# Variants of a minibinder against a Methanosarcinaceae tetratricopeptide repeat protein

The target was a tetratricopeptide repeat protein from Methanosarcinaceae.

Target sequence: MGFLDSLFKKKVEGKTAEEWYALGVRENDPEKKIEYFDKVLKLKPDFAGVWNLRGLEFVVLKRYEEAIASFDKALEIRPVYPEAKYNKEDAETELRKIKASEAKAGEKGEEGTVERKET

Starting binder sequence: SAATEIKNISELIKYARLLIKHSKDPEIRKNSRITLKLLLKLREFYRKNKNPTDEELAEFAKKQGFTVAEADERALIAKAHGLDAQEELDANN

Co-folded model of the target and the binder:
Amino acid sequence: MGFLDSLFKKKVEGKTAEEWYALGVRENDPEKKIEYFDKVLKLKPDFAGVWNLRGLEFVVLKRYEEAIASFDKALEIRPVYPEAKYNKEDAETELRKIKASEAKAGEKGEEGTVERKET
Amino acid sequence: SAATEIKNISELIKYARLLIKHSKDPEIRKNSRITLKLLLKLREFYRKNKNPTDEELAEFAKKQGFTVAEADERALIAKAHGLDAQEELDANN
Repeated sequence: MGFLDSLFKKKVEGKTAEEWYALGVRENDPEKKIEYFDKVLKLKPDFAGVWNLRGLEFVVLKRYEEAIASFDKALEIRPVYPEAKYNKEDAETELRKIKASEAKAGEKGEEGTVERKET
Repeated sequence: SAATEIKNISELIKYARLLIKHSKDPEIRKNSRITLKLLLKLREFYRKNKNPTDEELAEFAKKQGFTVAEADERALIAKAHGLDAQEELDANN
């Protein structure tokens, strides 16, 4: 497989990776952006920048576990990646707020019970 | 083959130069200058190495201060923006 195969040879649904990338960048709907970025990642799964962009769209949708998974993939590919690291930390903060709110609600519903909550 | 890589890199160099000259986005111009320098180094590497291994390419990139993955990402981004910029120029001419 050549260095630039994703740009010049490989296609998914009739488009190359850079064509899907351009569609994703131009799109305004976060769910559609993710669909387009997933096509890029199908053709080029080691594209750390697109994993980070995917994570950002999941943050917009408040789907923080999926955002964190995307940022983790970006960091796995590119370990020194300050933007992805900061984005992950922000998403983790939001997820902790959600888990804290759920624990508080469960506490009101069941007095004296100390149990791990499933998420 | 090296000849195929040289051809593809040369096309990407054209897009990077076009973006440096014509993009209205200063961040795209800045990133395109970085991409151009990287692509010129890679083209020269393939001109001197007809059958490089993946390890030889990775070592060359490391010595030049980048990774192969970074180069591939920058090439993809440059092509995406370059195609848009070329289409805009063609429509205005």

All structures and outcomes were computed predictions, and none was checked by experiment.

Trial 1. Glu73Trp, in binder helix 4, ranked far worse than the starting design. The glutamate had rested against target Phe47, hydrogen-bonded to the Ala48 backbone and formed a salt bridge with Arg78. The variant could not be placed reliably on the target, plausibly because a bulky, uncharged ring could not supply these polar interactions.

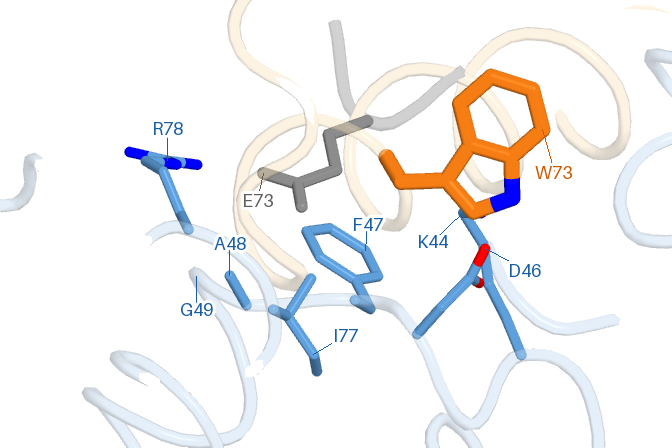
Glu73Trp overlaid on the earlier pose, with the old side chain in gray, the new one in orange and target residues, including Phe47, Ala48 and Arg78, in blue. Dashes in these pictures mark polar contacts in a single prediction; only those that persist from model to model count as bonds in the text.

Trial 2. Ile77Val, also in helix 4, was predicted to be neutral. The shorter side chain still met target Tyr21 but no longer reached Phe47, while binder Ala80 gained contact with target Ala22. These small changes may have offset each other, and the starting design remained the running best.

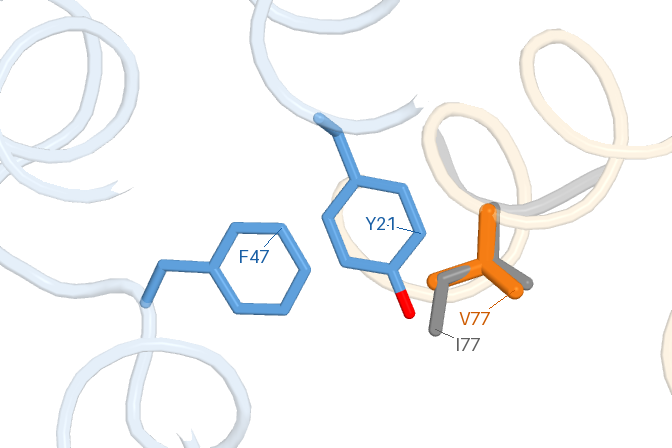
Ile77Val beside target Tyr21 and Phe47.

Trial 3. Leu76Ile, in helix 4, ranked far better and became the running best. Both isomers contacted target Leu7, Ala17, Glu18 and Phe47, but isoleucine exchanged Tyr21 for Lys44. In binder helix 1, Glu5 and Asn8 reached target Leu4, and Glu5 hydrogen-bonded to the backbone of target Asp5. Branching closer to the main chain may have suited this largely hydrophobic site and seated both helices better.

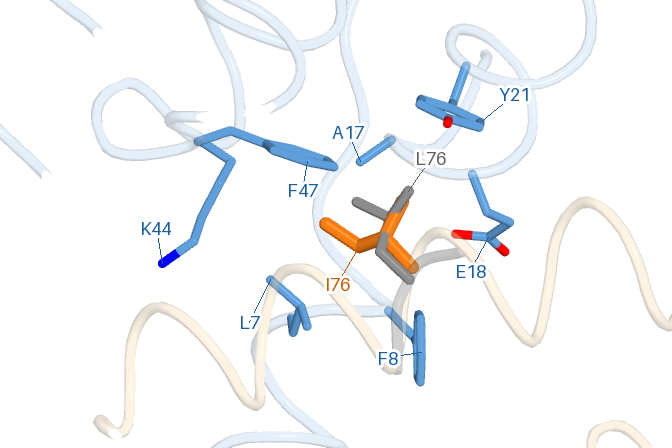
Leu76Ile among target Leu7, Ala17, Glu18, Tyr21, Lys44 and Phe47.

Trial 4. Leu57Phe, in helix 3, left predicted affinity essentially unchanged and was not retained. Either side chain lay against target Phe3, which gained contact with binder Glu5 and lost it with binder Tyr46. An aromatic ring apparently offered no advantage here.

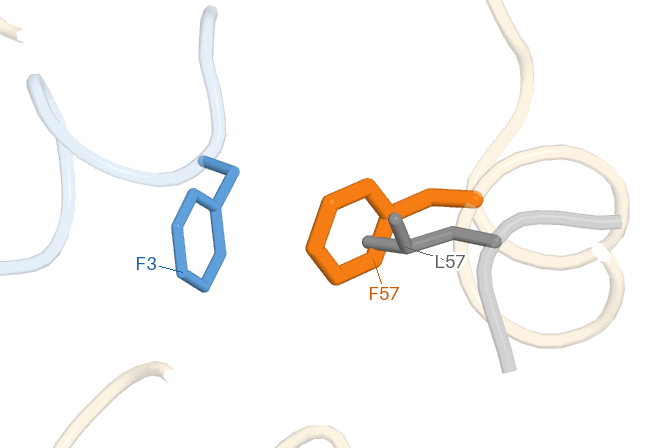
Leu57Phe next to target Phe3.

Trial 5. Glu73Leu was predicted to be strongly deleterious. No dependable model of the complex emerged. Leucine, although close to glutamate in size, could neither pair with target Arg78 nor accept a hydrogen bond from the Ala48 backbone, suggesting that hydrophobic contact with Phe47 was not enough.

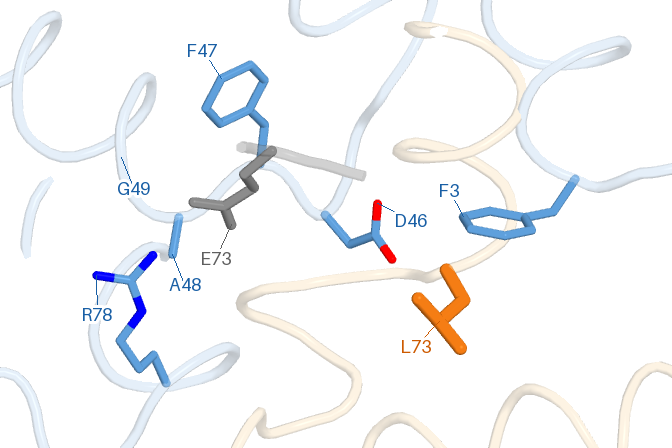
Glu73Leu overlaid on the earlier pose, near target Phe47, Ala48 and Arg78.

Trial 6. Ile76Lys ranked far below the running best. The position of this variant on the target was uncertain, so its contacts could not be assigned. Isoleucine had lain among target Leu7, Ala17 and Phe47, where burying a positive charge, close to Lys44, would probably have been costly.

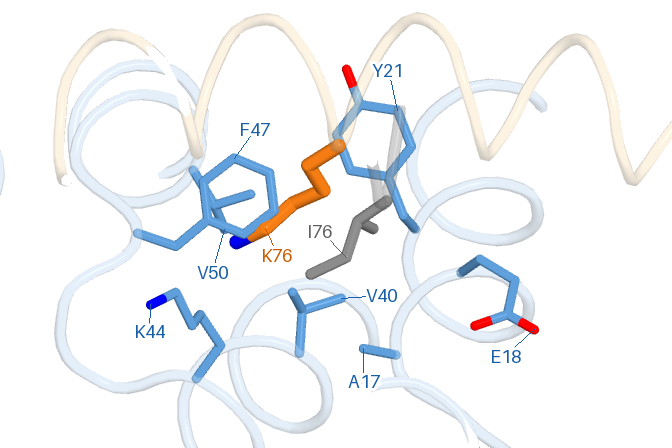
Ile76Lys overlaid on the earlier pose, near target Ala17, Glu18, Lys44 and Phe47.

Trial 7. With Leu12Phe, in helix 1, predicted affinity was much lower. Phenylalanine met target Leu4 and Phe8, as leucine had. Binder Glu5, however, lost its contact and backbone hydrogen bond with target Leu4 and approached the like charge of Asp5. The larger ring may have displaced helix 1, at a cost that new contacts of binder Glu5 and Ile9 with target Phe3 did not repay.

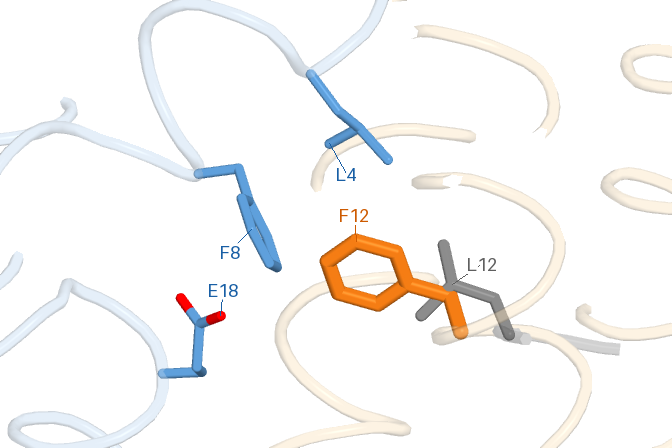
Leu12Phe with target Leu4, Phe8 and Glu18.

Trial 8. Ala75Ile, in helix 4, ranked about level with the running best and was not kept. Alanine had only grazed target Leu4, Leu7 and Phe8, whereas isoleucine sat firmly against them. Binder Thr4 meanwhile lost contact with target Asp5, and the added hydrophobic surface brought no evident net gain.

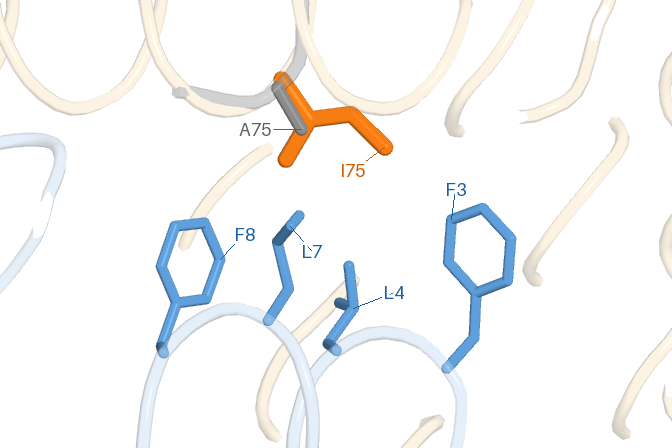
Ala75Ile facing target Phe3, Leu4, Leu7 and Phe8.

Trial 9. Lys79Trp, in helix 4, sharply lowered predicted affinity. Lysine had touched target Phe8 and formed a salt bridge with Glu18; tryptophan lay against Glu18 and Glu19 and kept neither interaction. Binder Ile76 also parted from target Ala17, and binder Ala80 from target Glu18. Both the lost charge and the extra bulk may have contributed.

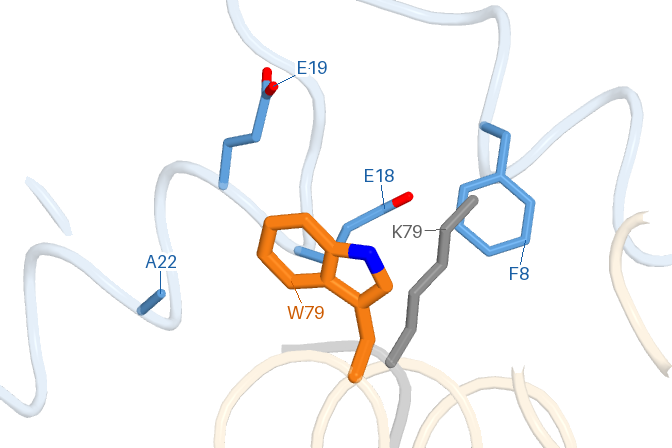
Lys79Trp near target Phe8, Glu18, Glu19 and Ala22.

Trial 10. Ile76Tyr was predicted to be highly deleterious. The variant had no trustworthy bound arrangement. The space that isoleucine had occupied between target Leu7, Ala17, Glu18 and Phe47 was probably ill suited to a long, rigid ring bearing a hydroxyl.

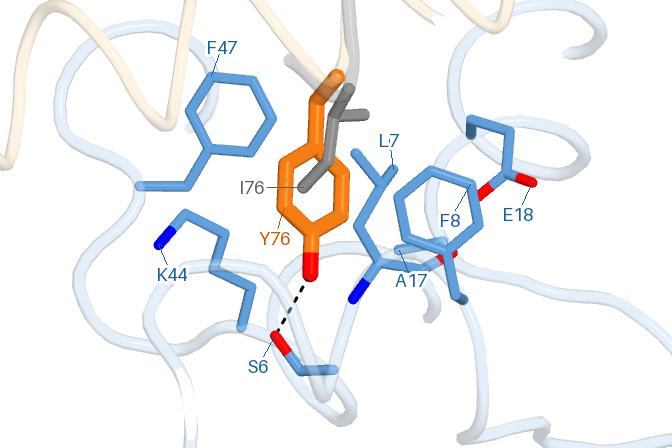
Ile76Tyr with target Leu7, Ala17, Glu18, Lys44 and Phe47.

Trial 11. Lys79Tyr ranked far worse. Tyrosine remained against target Glu18, but without the salt bridge or the Phe8 contact. Elsewhere, binder Ile9 and Leu42 reached target Phe3, while binder Glu5 lost its hydrogen bond to that residue's backbone. As with tryptophan, an aromatic surface seemed a poor substitute for the positive charge.

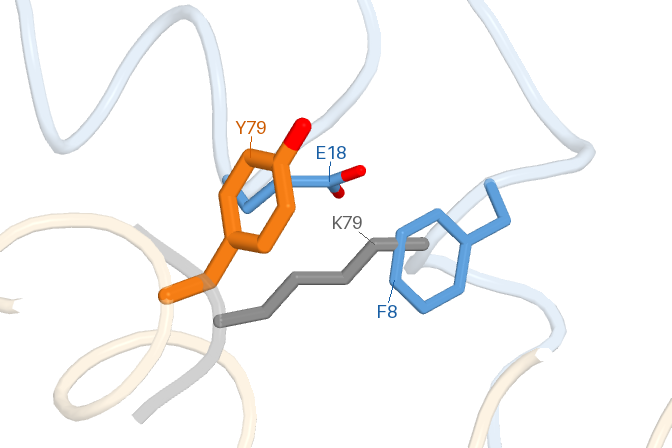
Lys79Tyr beside target Phe8 and Glu18.

Trial 12. Ala80His, in helix 4, gave lower predicted affinity. Histidine preserved alanine's contacts with target Tyr21 and Ala22 but not with Glu18. Binder Glu5 lost its hydrogen bond to the backbone of target Asp5 and came near its negative charge. The larger side chain may have shifted the binder as a whole.

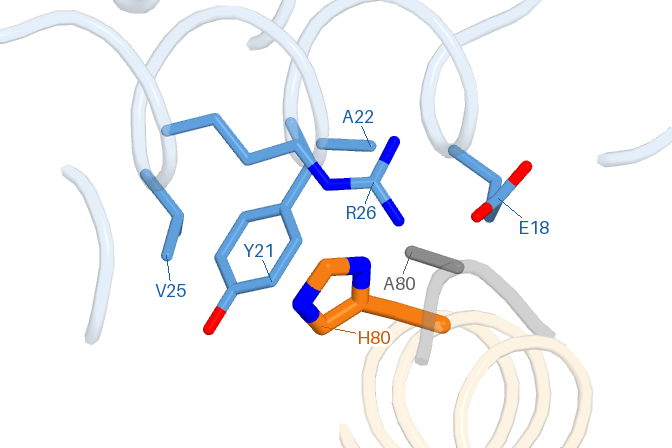
Ala80His near target Glu18, Tyr21 and Ala22.

Trial 13. Glu73Asn ranked worse than the running best. Asparagine stayed against target Phe47 and hydrogen-bonded to Lys44, but gave up the Arg78 salt bridge and the bond to the Ala48 backbone. A shorter, neutral amide appeared to replace the carboxylate only in part.

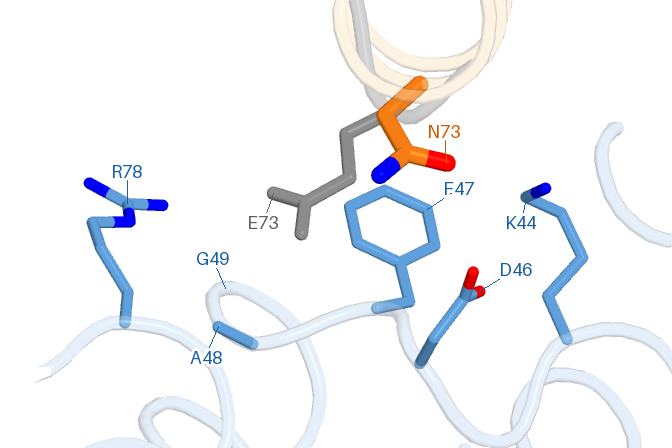
Glu73Asn with target Lys44, Phe47, Ala48 and Arg78.

Trial 14. For Lys79Glu, predicted affinity fell steeply. The salt bridge to target Glu18 gave way to neighboring negative charges, and target Phe8 lost contact with both this position and binder Leu12. Repulsion probably added to the penalty for removing lysine, which every mutation tried here had incurred.

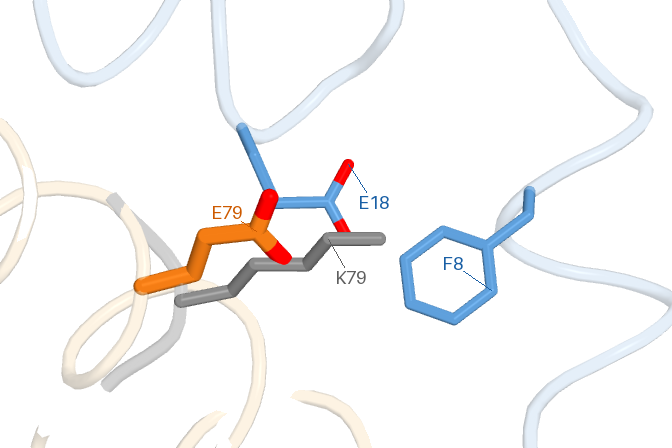
Lys79Glu next to target Phe8 and Glu18.

Trial 15. Ile76Ser ranked much worse. Serine hydrogen-bonded to target Glu18 and still touched Phe47, but fell short of Leu7, Ala17 and Lys44. Together with the leucine, lysine and tyrosine variants, this suggested that the site required a nonpolar side chain of a particular size and shape.

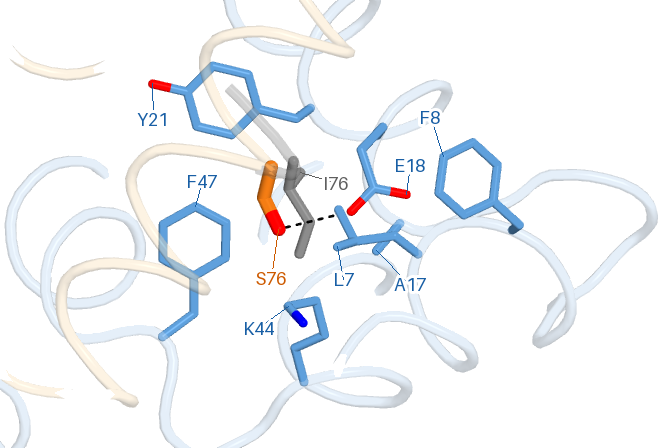
Ile76Ser among target Leu7, Ala17, Glu18, Lys44 and Phe47.

Trial 16. Asn8Ile, in helix 1, was predicted to be beneficial and joined Leu76Ile in the running best. Asparagine had contacted only target Leu4, whereas isoleucine also reached Asp5 and Phe8, although binder Leu12 lost contact with target Leu4. A nonpolar side chain probably covered this hydrophobic face of the target's N-terminal helix better than an amide had.

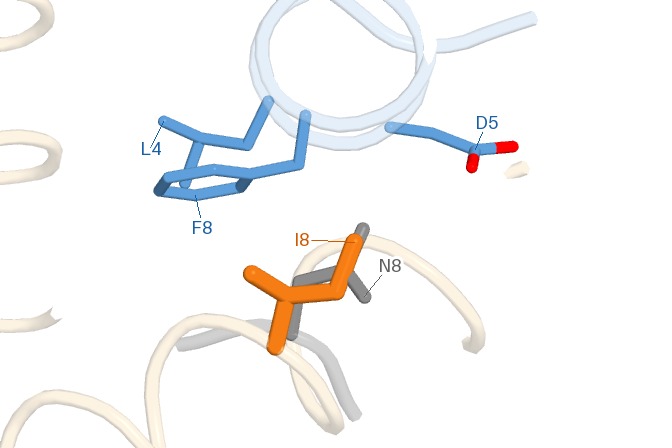
Asn8Ile facing target Leu4, Asp5 and Phe8.

Trial 17. Glu73Asn, now made in the binder carrying Ile8, ranked far worse. Glutamate had bonded to the backbones of target Ala48 and Gly49 and paired with Arg78; asparagine retained only the Phe47 contact. Binder Asp72 also lost packing against target Lys44. The penalty may have exceeded that in trial 13 because more hydrogen bonding was lost and asparagine formed none in return.

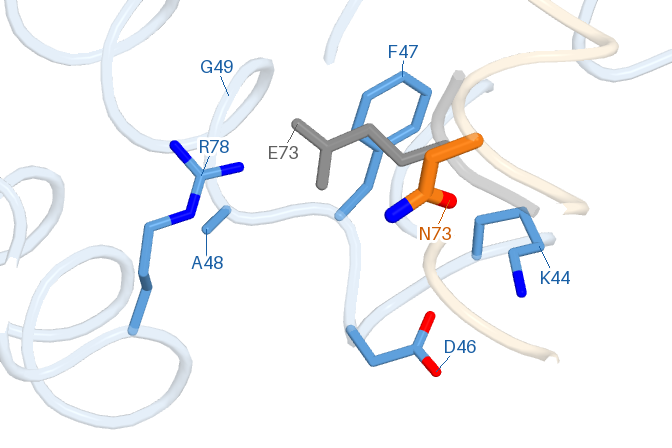
Glu73Asn with target Lys44, Phe47, Ala48, Gly49 and Arg78.

Trial 18. Asp72Gly, in helix 4, raised predicted affinity and was carried forward. Aspartate had contacted target Phe3 and Leu7 and formed a salt bridge with Lys44, all of which glycine merely brushed. Binder Ala69 now reached target Asp46, and binder Glu5 met target Phe3. The lost contacts did not explain the gain, but removing a carboxylate from beside hydrophobic residues may have eased their burial or allowed a closer approach.

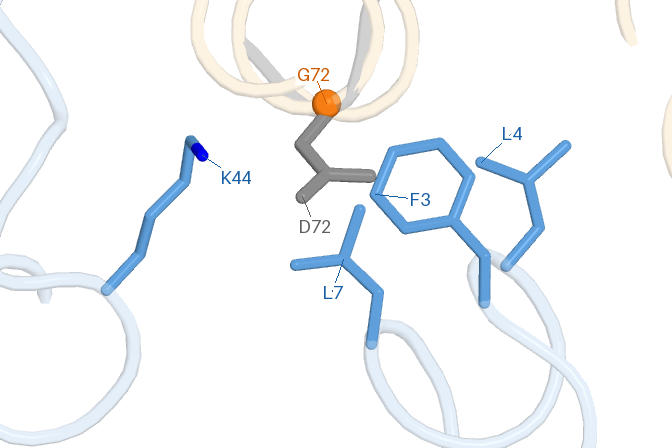
Asp72Gly near target Phe3, Leu4, Leu7 and Lys44.

The best design overall combined Asn8Ile, Asp72Gly and Leu76Ile. It ranked far better than the starting design, and its interface was predicted with confidence.

Final binder sequence: SAATEIKIISELIKYARLLIKHSKDPEIRKNSRITLKLLLKLREFYRKNKNPTDEELAEFAKKQGFTVAEAGERAIIAKAHGLDAQEELDANN

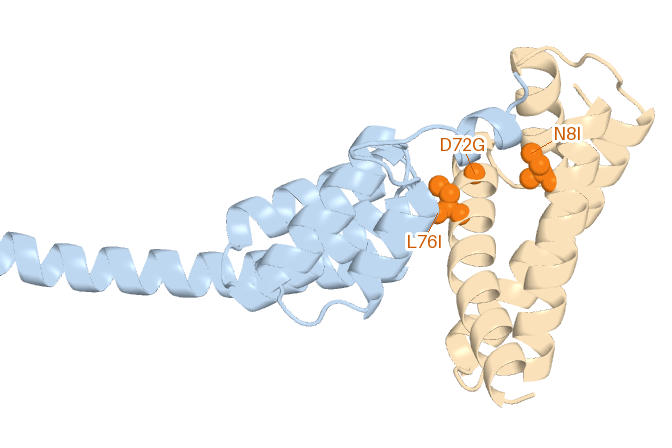
The final complex, with the target in pale blue, the binder in pale orange and the side chains that differ from the start as orange spheres.

The predictions favored a binder whose helix 4 combined a close hydrophobic fit with complementary charges. Isoleucine was preferred at binder position 76, among target Leu7, Ala17 and Phe47. Position 73 called for glutamate, to engage target Arg78 and the Ala48 and Gly49 backbones, and position 79 for lysine, to lie along target Phe8 and pair with Glu18. Small residues were favored nearby, glycine at 72 and alanine at 80. In helix 1, aliphatic Ile8 and Leu12 suited the patch formed by target Leu4 and Phe8. Binder Glu5, which bonded to the target's N-terminal backbone, and binder Asp84, which paired with target Arg26, were not varied.

The predictions disfavored replacing the charges at binder positions 73 and 79, placing a charged, small polar or aromatic residue at 76, and introducing rings at 12 or 80. Modest changes in hydrophobic size at 57, 75 and 77 were predicted to be tolerated but to bring no benefit.